Side-chain substitutions in a nanobody against a Microbacterium MmcQ/YjbR protein

The target is an MmcQ/YjbR family DNA-binding protein from Microbacterium, and the binder is a nanobody (VHH). Every structure and outcome here is a computed prediction, with no binding measurements behind it.

Target sequence: MAAIEDVRALGTELERSYPVRVRGRLKFRVGQLVYVAFSLDESVMGFAFPKEEREALVGGDPRKFQMPSTSDLRFNWVHAELAALEPAEARELVVDAWRMVVPNKLARAYDLAHPGGPG

Starting design: EVQLVESGGGLVQPGGSLRLSCTASGMIVIIFRQGWYRQAPGNQRELAATITINGTITYADSVKGRFTISRDKNTVYLQMNSLKPEDTAVYYCHLRVYTLRGPFAHYWGQGTQVTVSS

This is the structural model for those sequences.
Amino acid sequence: MAAIEDVRALGTELERSYPVRVRGRLKFRVGQLVYVAFSLDESVMGFAFPKEEREALVGGDPRKFQMPSTSDLRFNWVHAELAALEPAEARELVVDAWRMVVPNKLARAYDLAHPGGPG
Amino acid sequence: EVQLVESGGGLVQPGGSLRLSCTASGMIVIIFRQGWYRQAPGNQRELAATITINGTITYADSVKGRFTISRDKNTVYLQMNSLKPEDTAVYYCHLRVYTLRGPFAHYWGQGTQVTVSS
């Protein structure tokens, strides 16, 4: 259902966000912070998400969401299968992840400009 | 299925206060965003205040400093102080959630009337 093309533009369009490739994997960054990263085959999206909430997310829909690797458990990070998401759903997750890595005033400016959420 | 119960609207004089509340029930896994939107007669629905899962709060410029959004579990509140006639509108509770049986969904309350009139 969703694919990387459904979220690729957000990696450039969100304020202070820029895409990079590291060993072939596309990532979205703000400064030095990676807030979205894709697997090499682009089927899995890793994204910033409150670690206190991620077990509930994964348990609620384990087809869509998976725990990160053991080495990443200490970070605010979770995985999603892109094909199990709706495109709008994937875009909202990217914007949520971006909110975690920018100053609050940028997140507020985004919300005022997009009262219905990302398009 | 998620149900929303809104309360706290009514008629108040300018300068007065009201507190809106909205309690969600149902098979909710995660609440990503909660908030209040308002619609005055003849206008489009507009954002008044939101709070996201990571704690980011956004206010419309027209209400900043007078309205305070807060939450407690599945309940979101809007404290409205120093009310003006321009705040007269139907106020709608909004949730963006994941539920156990589906993708994320957006739920809207039925709306509660706030009237500020002398």

Numbering runs sequentially along each chain rather than following an antibody scheme. The nanobody's CDR1 lays Val29, Ile30 and Phe32 on a largely nonpolar target patch that includes Phe49, Ala56, Leu57 and Leu93. In CDR2, Ile53 touches the target's Phe49 and Glu53, while Thr58 hydrogen-bonds to its Asp111. CDR3 meets an acidic stretch of target helix, where binder Arg96 forms salt bridges with Glu92 and Asp96. Framework Tyr37 rests on the target's Pro115.

Each design is compared with the reference, the best design so far, and only an improvement is carried forward. Substituted residues always belong to the binder, and the partners they contact belong to the target.

1. Once Gly102 to Ser and Phe104 to Asn are introduced in CDR3, the nanobody becomes a weaker predicted binder. Gly102 only grazes the target's Asp61 and Lys64, whereas Phe104 packs against Glu89 and Glu92. The variant has no reliable pose. Losing nonpolar bulk at 104 could be costly, as could losing glycine's flexibility.

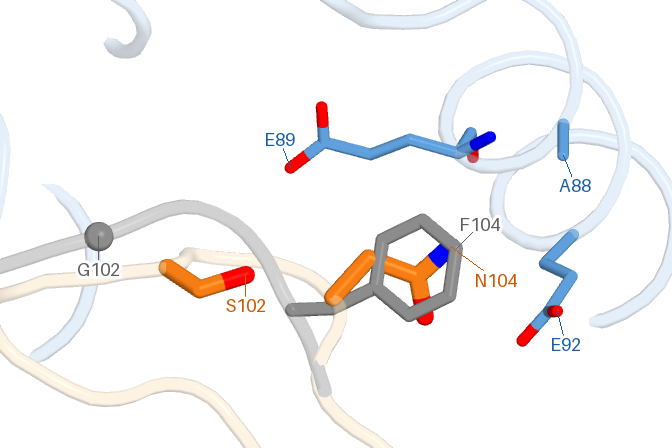
Phe104 to Asn and Gly102 to Ser, laid onto the earlier design's pose near Ala88, Glu89 and Glu92, with old side chains gray, new ones orange and target residues blue. These views use one predicted model apiece and draw its polar contacts as dashes; only those that persist from model to model count as bonds in the text.

2. The Thr58 to Val variant parallels the reference in predicted binding. This CDR2 threonine touches the target's Arg108, Asp111 and Leu112 and hydrogen-bonds to Asp111. Valine, similar in shape but without the hydroxyl, keeps only Arg108, while binder Ile53 picks up Pro50. The hydrogen bond seems dispensable here, and the reference stays.

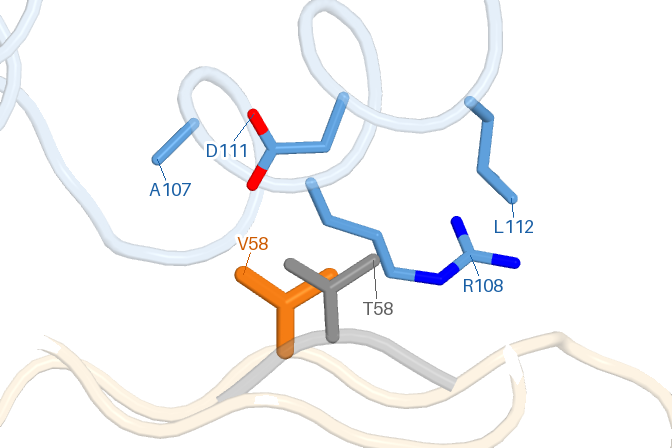
Thr58 to Val beside target Arg108, Asp111 and Leu112.

3. Tyr98 to Phe with Gly102 to Leu may render the binder less potent, according to the model. In CDR3, Tyr98 lies against the target's Phe65, and Gly102 skims Asp61 and Lys64. The pair removes a hydroxyl and adds bulk where there was no side chain, but with no dependable pose neither effect can be traced.

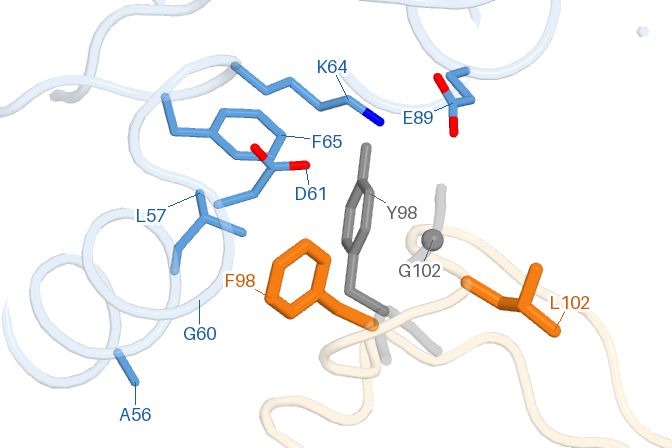
Tyr98 to Phe and Gly102 to Leu near target Asp61, Lys64 and Phe65.

4. With Ile30 to Phe in CDR1 and Leu100 to Thr in CDR3, the binder is predicted to be weaker. Ile30 sits against the target's Glu53 and Leu57, while Leu100 hardly reaches Gly60. The model cannot place this variant with confidence. A rigid ring may fit poorly at 30, though that substitution is not tested alone.

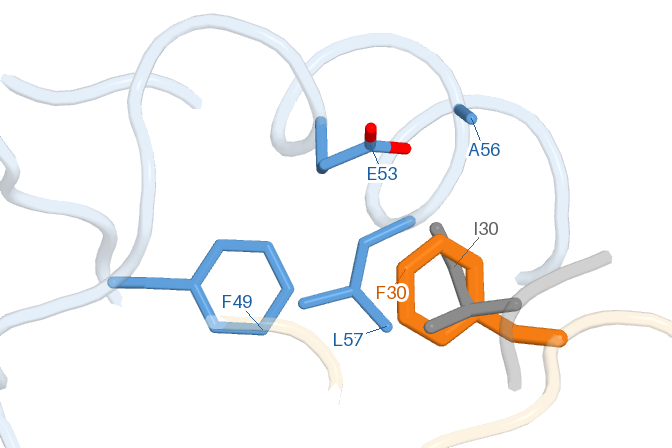
Ile30 to Phe among target Phe49, Glu53, Ala56 and Leu57.

5. The variant with Thr52 to Gln in CDR2 and His106 to Asn in CDR3 underperforms the reference in computed binding. Thr52 only brushes the target's Arg99, and His106 hydrogen-bonds to Glu92. The shorter asparagine might miss that partner, but the pose is too uncertain to say.

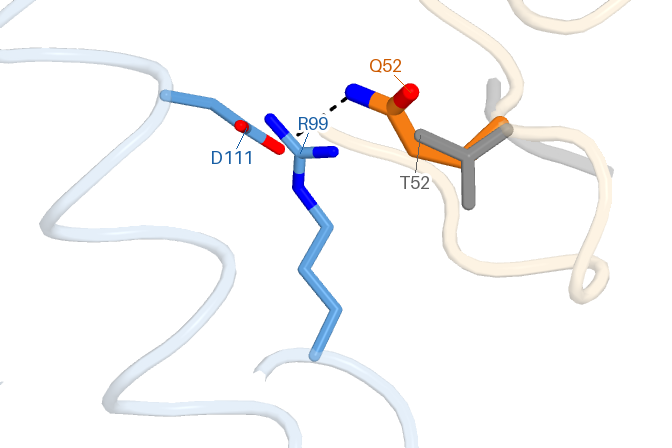
Thr52 to Gln near target Arg99 and Asp111.

6. Phe104 to Ile is predicted to render the binder far more potent. Isoleucine keeps the backbone hydrogen bond and packing with the target's Glu89, but trades contact with Glu92 for Leu93. A compact, branched hydrocarbon plausibly suits that leucine and lets CDR3 settle. Binder Tyr98 now hydrogen-bonds to the backbone of Leu57 and Asp61 and packs on Gly60, which Val29 releases. This design becomes the reference.

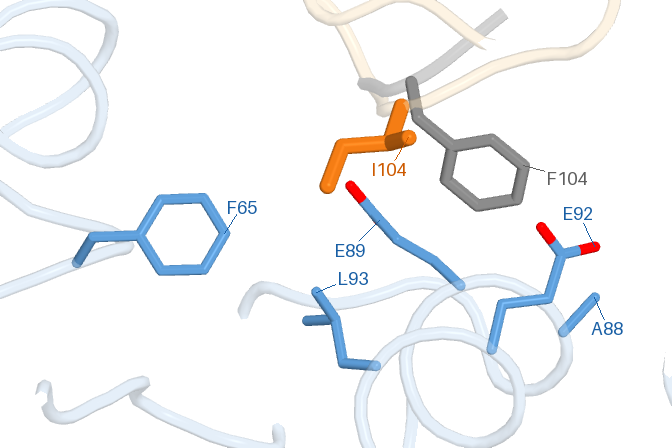
Phe104 to Ile beside target Glu89, Glu92 and Leu93.

7. Once Tyr59 to Phe in CDR2 and Arg101 to Gln in CDR3 are introduced, predicted binding becomes much weaker. Position 59 is marginal to the interface either way. Arg101 makes a main-chain hydrogen bond with the target's Gly60, which glutamine merely grazes. The binder's Tyr37 and Tyr98 also lose their bonds to the backbone of Pro115 and Leu57, respectively, suggesting a wider disturbance that a new Arg33 salt bridge to Asp111 does not offset.

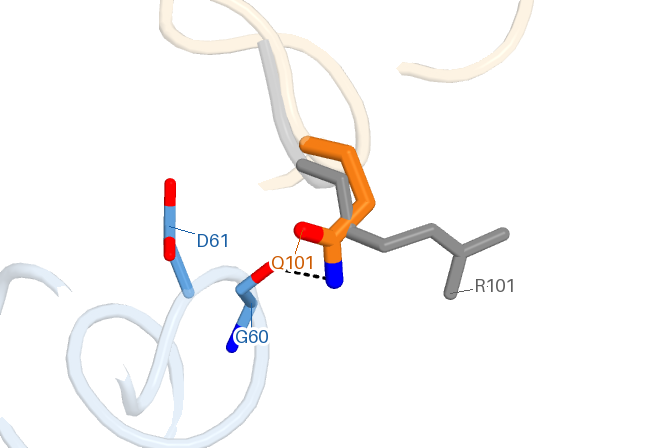
Arg101 to Gln next to target Gly60 and Asp61.

8. The variant with Thr52 to His and Leu100 to Lys outperforms the reference in predicted binding. Thr52 has no steady partner, but histidine packs on the target's Arg99 and hydrogen-bonds to both Arg99 and Asp111. Its ring can donate and accept hydrogen bonds, which suits these oppositely charged neighbors. Lysine loosens the contact with Gly60, so histidine is the likelier contributor, although it is not isolated. Both substitutions enter the reference.

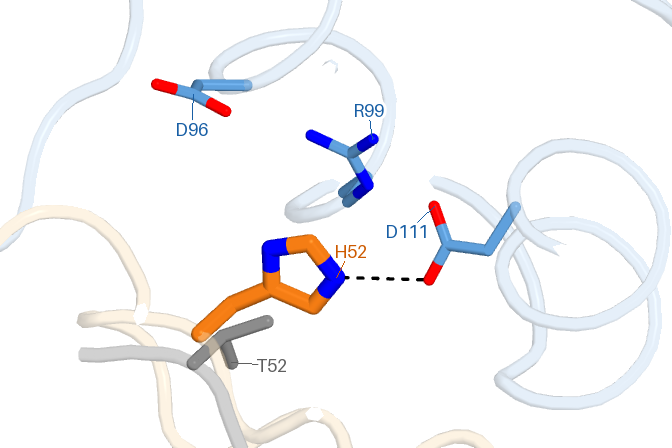
Thr52 to His among target Asp96, Arg99 and Asp111.

9. His52 to Phe with Arg96 to Phe may render the binder far less potent, by the model's estimate. Phe52 packs against the target's Arg99 and Asp111 but cannot hydrogen-bond to them. In CDR3, Phe96 still touches Glu92 but gives up the salt bridges to Glu92 and Asp96. Binder Arg33 takes these over, apparently without making up for two nonpolar rings placed against charged groups.

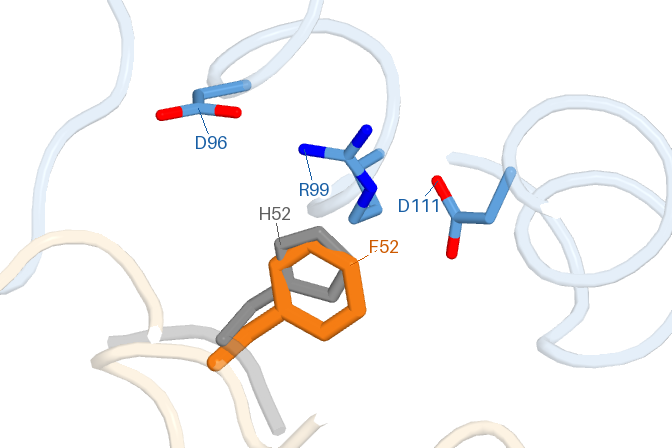
His52 to Phe facing target Asp96, Arg99 and Asp111.

10. With Ile53 to Trp and Arg96 to Gln, the nanobody becomes a much weaker binder in the prediction. The large indole contacts the target's Pro50 and Met100 in place of Phe49 and Glu53. Neutral glutamine reduces two salt bridges to a hydrogen bond with Glu92. Both designs lacking Arg96 fare badly, suggesting that its charge matters, though each carries another substitution.

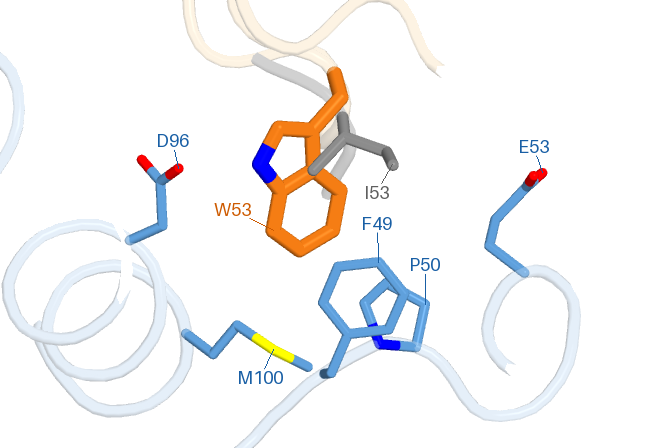
Ile53 to Trp near target Phe49, Pro50, Glu53 and Met100.

11. The variant with Thr50 to Lys in CDR2 and His94 to Leu in CDR3 matches the reference in computed binding. Lysine turns a glancing contact with the target's Asp111 into packing, without a salt bridge, and position 94 has no steady partner. Binder Arg33 gains salt bridges to Glu92 and Asp96, while Ile104 loses Leu93 and His106 loses its bond to Glu92. These changes may cancel, and neither substitution is kept.

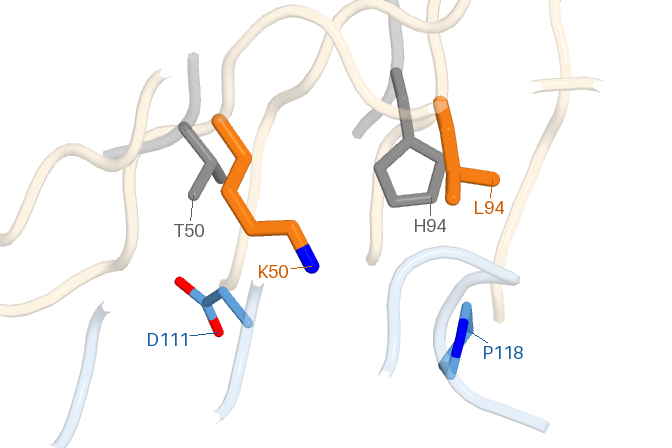
Thr50 to Lys and His94 to Leu with target Asp111 and Pro118.

12. Asn54 to Asp with His94 to Phe leaves the binder about equally potent in the model. In CDR2, aspartate preserves asparagine's shape but sits more loosely against the target's Met100. Position 94 again makes no lasting contact, which may explain its tolerance. The reference is unchanged.

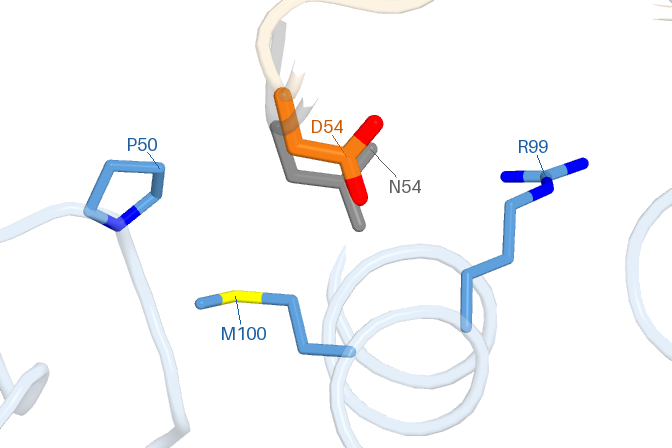
Asn54 to Asp near target Pro50, Arg99 and Met100.

13. Once Asn54 to Thr is introduced, the nanobody becomes a far weaker predicted binder. Threonine still packs on the target's Met100, and binder Ile57 even gains a backbone hydrogen bond to Arg108, so the contacts do not explain the loss. Asparagine and aspartate readily adopt turn conformations that threonine disfavors, so loop shape may be responsible.

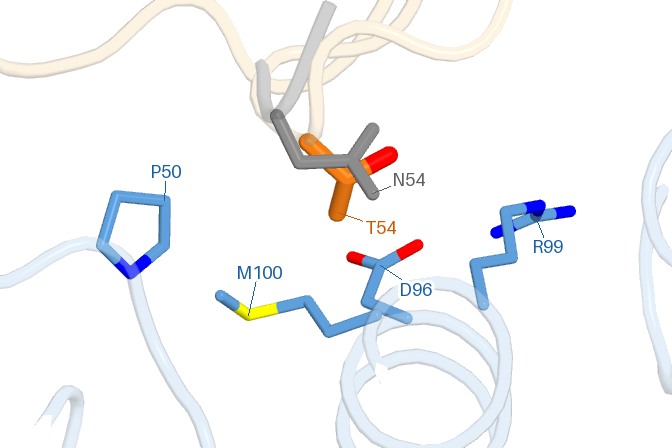
Asn54 to Thr near target Pro50, Asp96, Arg99 and Met100.

14. The variant with Phe32 to Tyr and Ile104 to His falls far short of the reference in predicted binding. Tyr32 keeps the target's Phe49 and Leu93 as partners but brings a hydroxyl into their nonpolar surroundings. His104 hydrogen-bonds to Glu92 while giving up Leu93 and the backbone bond to Glu89. Added polarity at either position could be the cause.

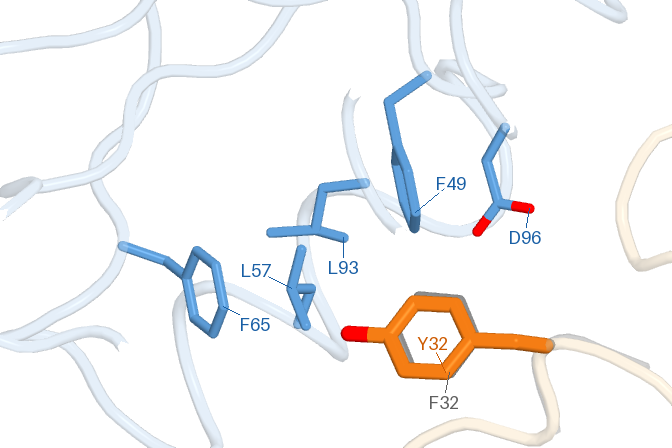
Phe32 to Tyr among target Phe49, Leu57, Leu93 and Asp96.

15. Asn54 to Leu with Thr56 to Ser, both in CDR2, is expected to render the binder far less potent. Leucine touches the target's Pro50 as well as Met100, and position 56 remains peripheral. However, binder His52 swaps its bond to Asp111 for one to Asp96, Ile53 leaves Phe49, and Thr58 leaves Leu112. This shift fits the idea that position 54 shapes the loop.

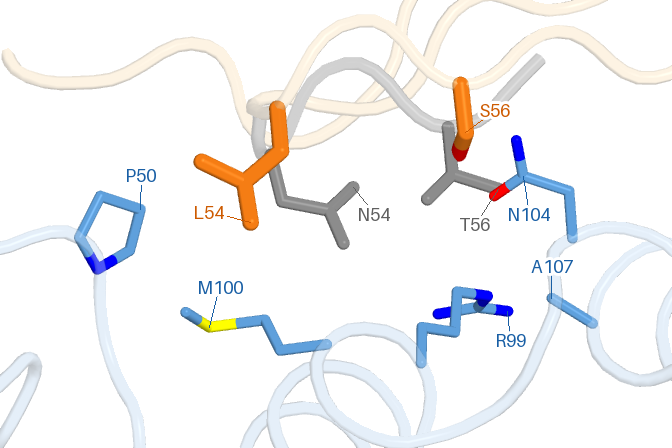
Asn54 to Leu and Thr56 to Ser near target Pro50, Met100 and Asn104.

16. With Tyr98 to Arg, the binder is predicted to be weaker. Tyrosine packs against the target's Gly60, Asp61 and Phe65 and hydrogen-bonds to Asp61. Arginine forms a salt bridge with Asp61, but loses the packing and approaches the positive Lys64, and the binder adopts a different pose. The charge pair seems a poor substitute for the ring.

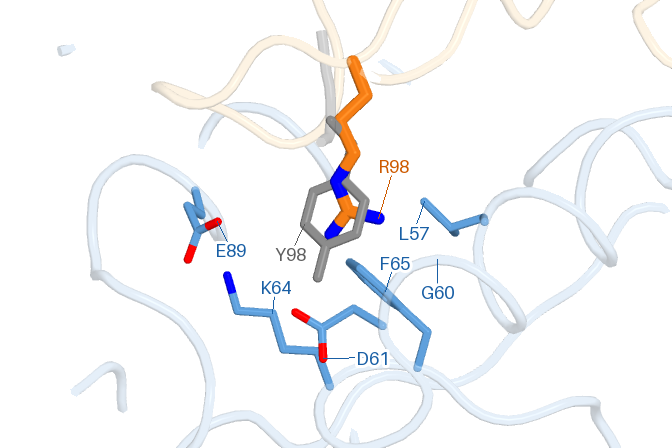
Tyr98 to Arg beside target Gly60, Asp61, Lys64 and Phe65.

17. The variant with Ile30 to Leu and Thr56 to Asp outperforms the reference in computed binding. In this reference Ile30 packs only on the target's Leu57, whereas leucine, branching farther from the backbone, also reaches Glu53 and Ala56. Thr56 skims Asn104 and Ala107, but aspartate rests against Arg99, where its negative charge may help even without a salt bridge. Either could supply the gain, and both enter the reference.

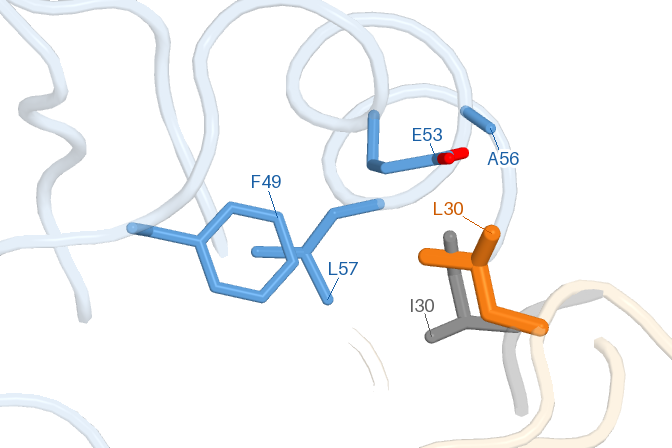
Ile30 to Leu against target Glu53, Ala56 and Leu57.

18. Phe32 to Tyr with Thr58 to Ser is predicted to render the binder far less potent. Tyr32 gains a hydrogen bond to the target's Asp96 but loses Leu57, and Ser58 keeps its bond to Asp111 but loses Leu112. Binder Val29 and Leu30 also let go of Ala56. Both Tyr32 designs do poorly, which casts suspicion on the hydroxyl without isolating it.

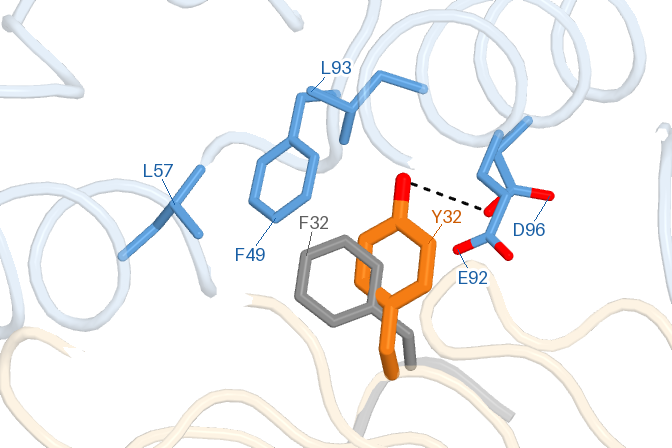
Phe32 to Tyr near target Phe49, Leu57, Leu93 and Asp96.

The best overall is design 17, which carries Ile30 to Leu, Thr52 to His, Thr56 to Asp, Leu100 to Lys and Phe104 to Ile. Its interface is modelled with confidence, and its predicted binding is far better than the starting design's.

Final design: EVQLVESGGGLVQPGGSLRLSCTASGMIVLIFRQGWYRQAPGNQRELAATIHINGDITYADSVKGRFTISRDKNTVYLQMNSLKPEDTAVYYCHLRVYTKRGPIAHYWGQGTQVTVSS

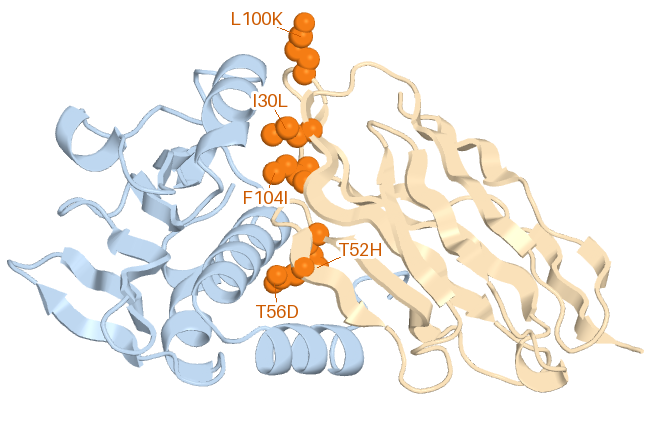
The whole final complex, with the target pale blue, the binder pale orange and side chains that differ from the start as orange spheres.

Against this target, the predictions favor well-fitted hydrocarbon side chains on the patch around its Phe49, Ala56, Leu57 and Leu93: binder Leu30, Phe32, Ile53 and Ile104, the last being the only gain traced to a single substitution. Binder Tyr98 supplies both a ring for packing and a hydroxyl for the target's backbone. The charged surface appears to want polar partners, with binder Arg96 facing Glu92 and Asp96, His52 bridging Arg99 and Asp111, and Asp56 beside Arg99. Binder position 54 does best as asparagine or aspartate, while position 94 looks tolerant.

The predictions argue against Thr54 and Arg98 in the binder. Less certainly, since the evidence comes from paired substitutions, they also disfavor larger rings at 30 and 53, polar groups at 32 and 104, removing the charge at 96, and replacing Gly102 or Arg101. A new hydrogen bond or salt bridge is seldom enough when it comes at the cost of existing packing.